The target is the Orn/Lys/Arg decarboxylase major region from Methylocaldum marinum, possibly a single domain of it: MEDRKRTTEARILSHFPEVRTKVLASPEFAAWLSSLTALDVDGETLYLRGGDMLRDKDQVIFEWARQHGLLTDAAISRAMKAEDE

The starting binder is an antibody Fv: VH: QVQLVQSGAEVKKPGSSVKVSCKASGGSILFFVISWVRQAPGQGLEWMGGIFDFLEKANYAQKFQGRVTITADESTSTAYMELSSLRSEDTAVYYCARGHLRDLGGKLVHTSFFDIWGQGTTVTVSS VL: QSALTQPASVSASPGQSITISCTGTSSDIGLYDTVSWYQQHPGKAPKLLIFDVNKRPSGVSHRFSGSKSGNTASLTISGLQAEDEADYYCSSNDSSGNLVFGTGTKVTVL

The site combines a hydrophobic helical face (F29, L33, L36, V60), a strand running from T37 to L39, and charged residues including D56 and K57. Binder residues always carry HC or LC, for heavy or light chain, and are numbered sequentially along each; unlabelled residues belong to the target. All structures and outcomes here are a model's predictions, plausible but untested by experiment. Each mutant is compared with the template, the best design so far.

## Mutant 1

HC F54I, in CDR-H2, improves predicted binding. The phenylalanine touches L24, F29, L33, K57, V60 and I61. Isoleucine gives up L24, I61 and a backbone hydrogen bond to K57, but new salt bridges join HC D53 to K57 and HC E56 to R20. The smaller side chain may let the loop settle against these charges. This becomes the template.

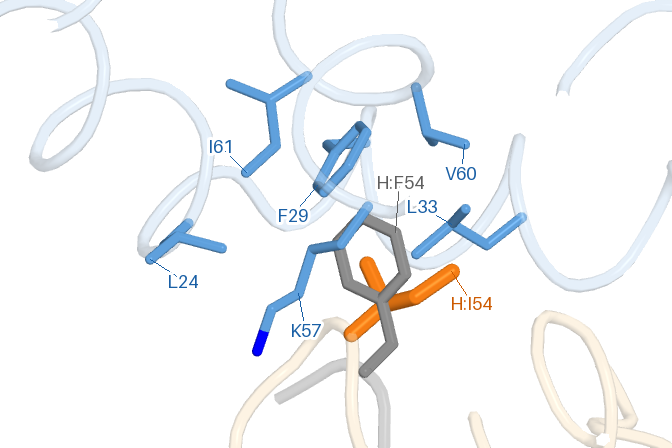
HC F54I beside F29, L33, K57 and V60, with the old side chain gray, the new one orange and target residues blue. These views use one predicted model apiece and draw its polar contacts as dashes; the description keeps to bonds found in a majority of the models.

## Mutant 2

Combining HC L108V, LC F51Y and LC R56S gives a mutant that underperforms in silico. Valine still meets A30, and LC R56 only grazes V41 to begin with. The clearest loss is framework residue LC F51's packing against L39, which tyrosine does not maintain, though its share of the decline is uncertain.

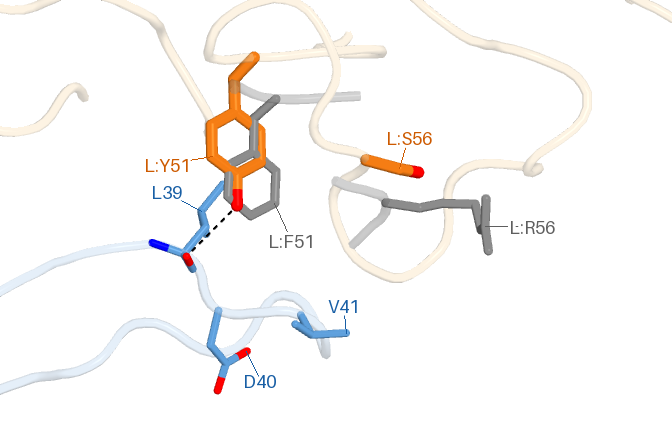
LC F51Y and LC R56S near L39, D40 and V41.

## Mutant 3

With HC E56K, HC L108F and LC F51W, predicted binding is sharply reduced, and the model cannot place the antibody reliably. HC E56 pairs with R20 and K57 in the template, so a lysine would probably be repelled. The larger rings facing A30 and L39 may also contribute.

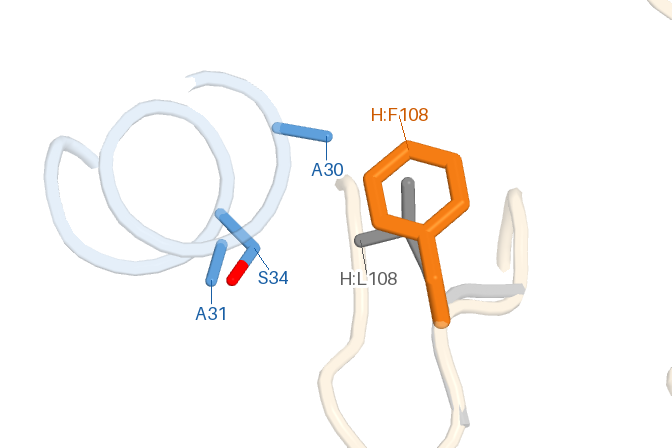
HC L108F laid onto the template's pose, near A30, A31 and S34.

## Mutant 4

HC L101F, in CDR-H3, leaves predicted binding essentially unchanged. Leucine lies against L33 and S34, phenylalanine against A30 and S34, apparently an even trade along the helix. The template keeps leucine.

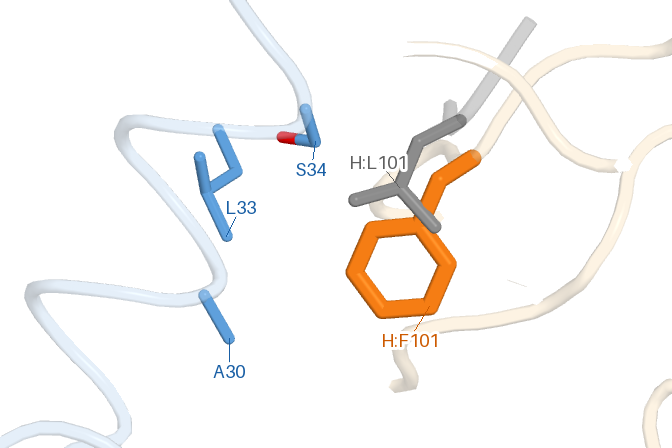
HC L101F beside A30, L33 and S34.

## Mutant 5

The mutant carrying HC L101Y, HC D103V and LC R56I underperforms badly in silico, with no dependable pose. HC D103 and LC R56 make only glancing contacts in the template. Since phenylalanine is tolerated at HC 101, ring size alone seems an unlikely cause; the added hydroxyl or either other substitution could be responsible.

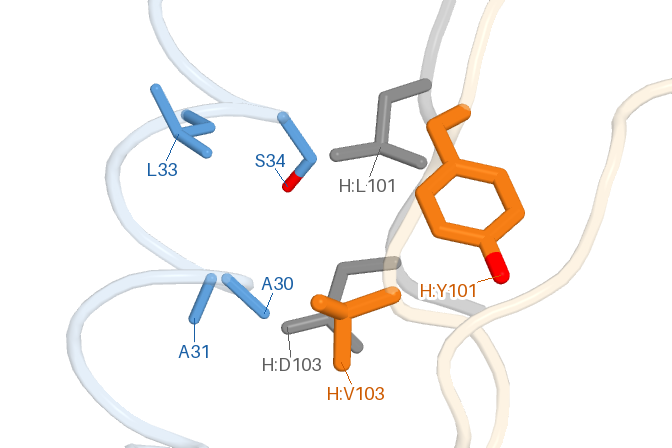
HC L101Y and HC D103V near A30, A31, L33 and S34.

## Mutant 6

HC F32L, HC R102K and LC S58R together greatly reduce predicted binding, leaving the pose uncertain. In the template, HC F32 spans T37, T45 and Y47, LC S58 hydrogen-bonds to the V41–D42 loop, and HC R102 merely brushes S34. Losing the ring or crowding that loop with arginine could each be costly.

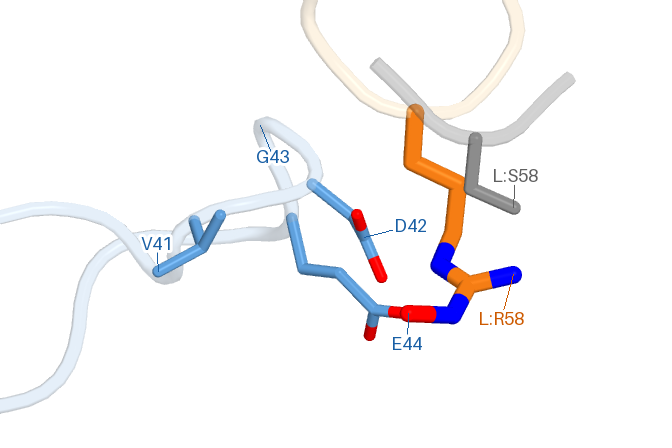
LC S58R beside V41, D42, G43 and E44.

## Mutant 7

Predicted binding falls steeply with HC L30P, HC F32I and HC D115E. No convincing complex emerges. Proline may distort CDR-H1 where HC L30 rests on R55, D56 and K57, while isoleucine removes the ring at HC 32. HC D115 has little contact to lose, but the effects cannot be separated.

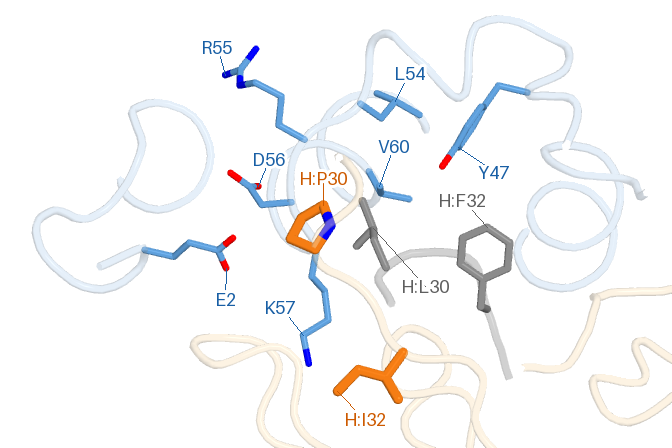
HC L30P and HC F32I laid onto the template's pose, near Y47 and L54 through K57.

## Mutant 8

HC L30I, HC F31Y and LC P57N yield a mutant that underperforms in silico. Isoleucine keeps R55 and D56 but loses K57. Tyrosine retains the phenylalanine's contacts with L36, L54 and V60, adding M53 and a hydrogen bond to the L54 backbone, while LC 57 stays peripheral. An extra hydrogen bond need not bring a net gain, perhaps because burying a hydroxyl means stripping away its water.

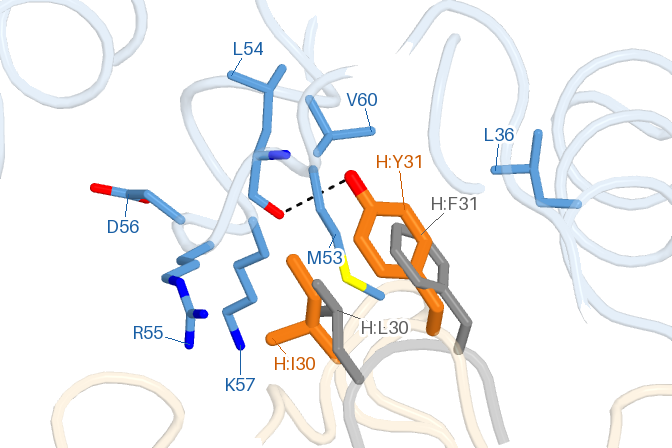
HC F31Y and HC L30I beside L36, M53 through K57, and V60.

## Mutant 9

HC L30D alone reduces predicted binding drastically, and the model no longer settles on a pose. Although R55 and K57 are positive, leucine probably rests on their hydrocarbon stems. Aspartate would offer less of that packing and bring a negative charge close to D56.

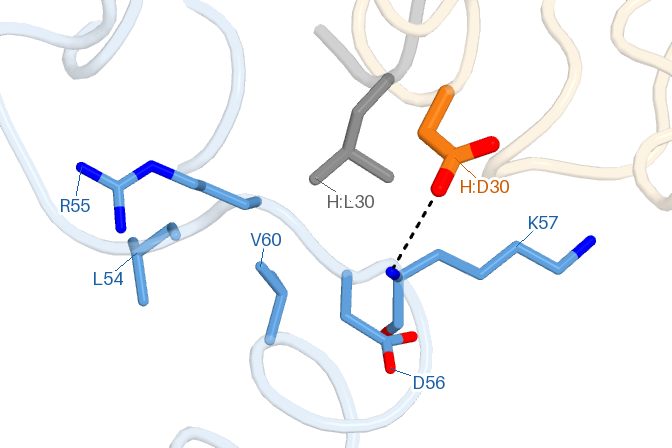
HC L30D near L54, R55, D56, K57 and V60.

## Mutant 10

The combination of HC I54M, HC H100Q and HC F113L outperforms the template in silico. Flexible methionine keeps the isoleucine's contacts and reaches I61. In CDR-H3, glutamine preserves the hydrogen bond to T37 while trading A38 for L46, and leucine at HC 113 meets T45 and L46 instead of L39. Both hydrophobic patches may fit better, though no single substitution can be credited. All three enter the template.

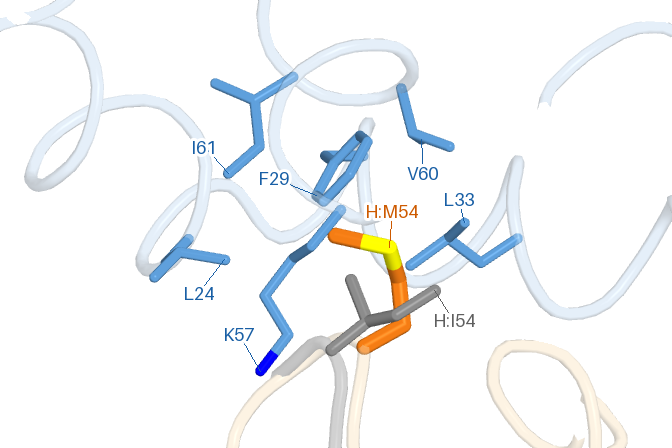
HC I54M among L24, F29, L33, K57, V60 and I61.

## Mutant 11

Predicted binding is reduced by HC L113I. The side chain shifts from T45 and L46 to L39, while HC Q100 loses L46 and HC D115 loses both T45 and L46. Branching next to the backbone may unsettle how CDR-H3 sits on this strand.

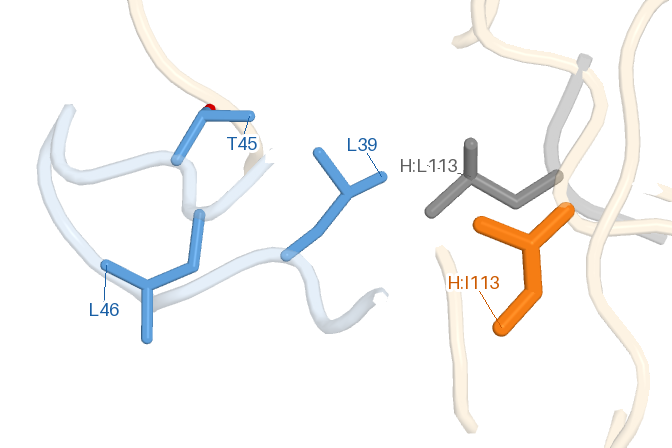
HC L113I near L39, T45 and L46.

## Mutant 12

HC K57E, in CDR-H2, underperforms in silico. Neither lysine nor glutamate makes a lasting contact with the target. LC F51 loses its packing against T45, but the contacts offer no direct explanation.

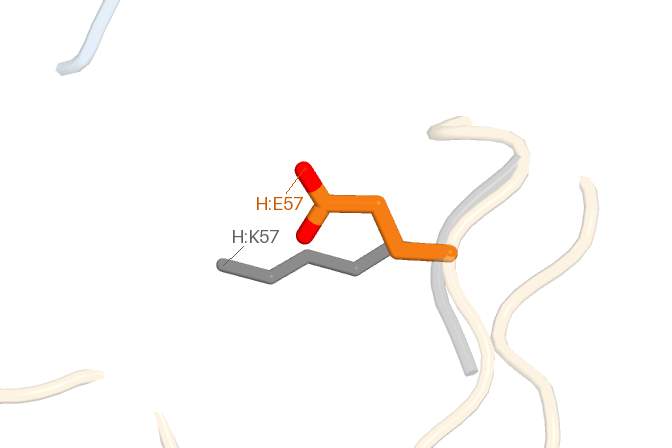
HC K57E, with no target residue close enough to draw.

## Mutant 13

With HC F31M, in CDR-H1, predicted binding is reduced. Phenylalanine sits among L33, L36, L48, L54 and V60; methionine loses L54 and V60. A broad ring seems to fill this hydrophobic pocket better than a slender chain.

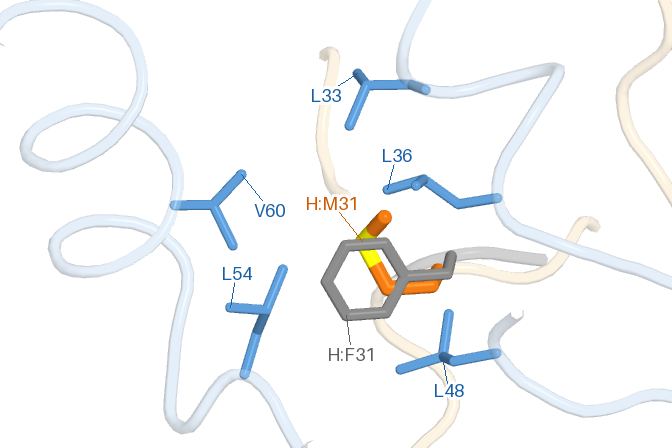
HC F31M among L33, L36, L48, L54 and V60.

## Mutant 14

Together, HC K57E, HC L101F and LC S58A improve predicted binding. Leucine at HC 101 touches only S34 in this template, whereas phenylalanine covers A30, L33 and S34. Alanine keeps the serine's contact with G43, and HC E57 remains off the interface. Alone, HC K57E was unfavorable and HC L101F was neutral in an earlier template, so the gain may come from LC S58A or from context. All three are carried forward.

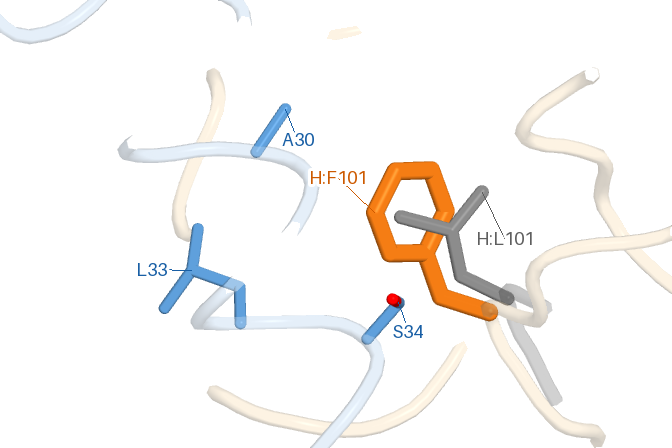
HC L101F against A30, L33 and S34.

## Mutant 15

HC L30Q, HC F31Y and HC L108W produce a mutant that underperforms severely in silico and has no trustworthy pose. Polar groups arrive where HC L30 lies on D56 and K57 and where HC F31 fills its pocket, while tryptophan may crowd A30 and A31. Any of these could be at fault.

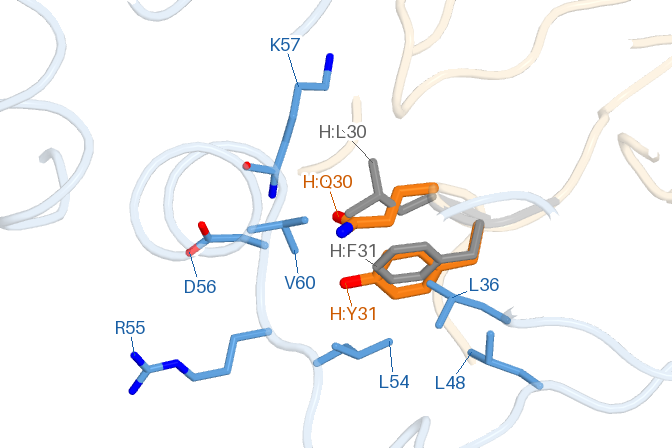
HC F31Y and HC L30Q laid onto the template's pose, near L36, L48, L54 through K57, and V60.

## Mutant 16

HC D53Y, in CDR-H2, greatly reduces predicted binding. Aspartate holds K57 through a salt bridge and a backbone hydrogen bond; tyrosine merely lies against it. Packing appears to be a poor replacement for that polar pairing.

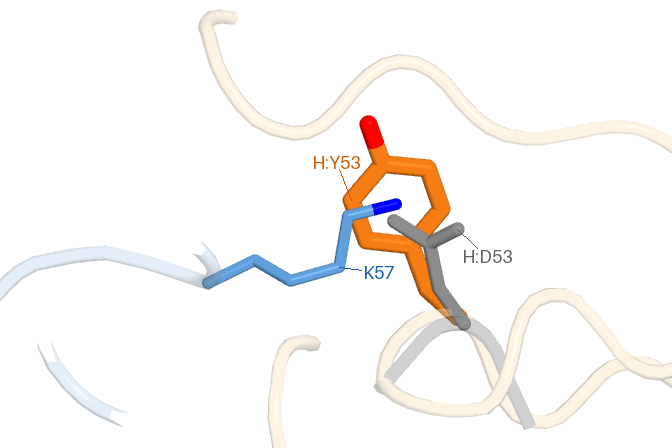
HC D53Y beside K57.

## The best design and its lessons

Mutant 14 is the best overall, far outperforming the starting antibody in silico with a confidently modelled interface. It carries HC F54M, HC K57E, HC H100Q, HC L101F, HC F113L and LC S58A.

Its sequence is: VH: QVQLVQSGAEVKKPGSSVKVSCKASGGSILFFVISWVRQAPGQGLEWMGGIFDMLEEANYAQKFQGRVTITADESTSTAYMELSSLRSEDTAVYYCARGQFRDLGGKLVHTSLFDIWGQGTTVTVSS VL: QSALTQPASVSASPGQSITISCTGTSSDIGLYDTVSWYQQHPGKAPKLLIFDVNKRPAGVSHRFSGSKSGNTASLTISGLQAEDEADYYCSSNDSSGNLVFGTGTKVTVL

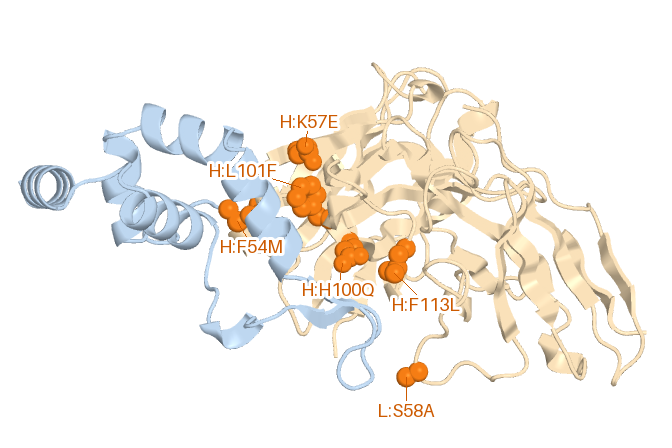
The whole final complex, with the target pale blue, the binder pale orange and side chains that differ from the start as orange spheres.

The predictions favor closely fitted hydrophobic side chains on the helical face: phenylalanine at HC 31 in the pocket around L36 and V60, methionine or isoleucine at HC 54 against F29 and L33, and leucine or phenylalanine at HC 101. Around K57 they favor acidic partners at HC 53 and HC 56, the latter also reaching R20, but leucine at HC 30, next to D56.

Along the strands, the preferred design has a hydrogen-bonding side chain at HC 100 for T37, leucine at HC 113, and phenylalanines at HC 32 and LC 51, though those rings are changed only alongside other substitutions.

The clearest things to avoid are aspartate at HC 30, methionine at HC 31, tyrosine at HC 53 and isoleucine at HC 113. Lysine at HC 56, tyrosine at HC 31 and aromatic bulk at HC 108 are also suspect, but appear only in combinations.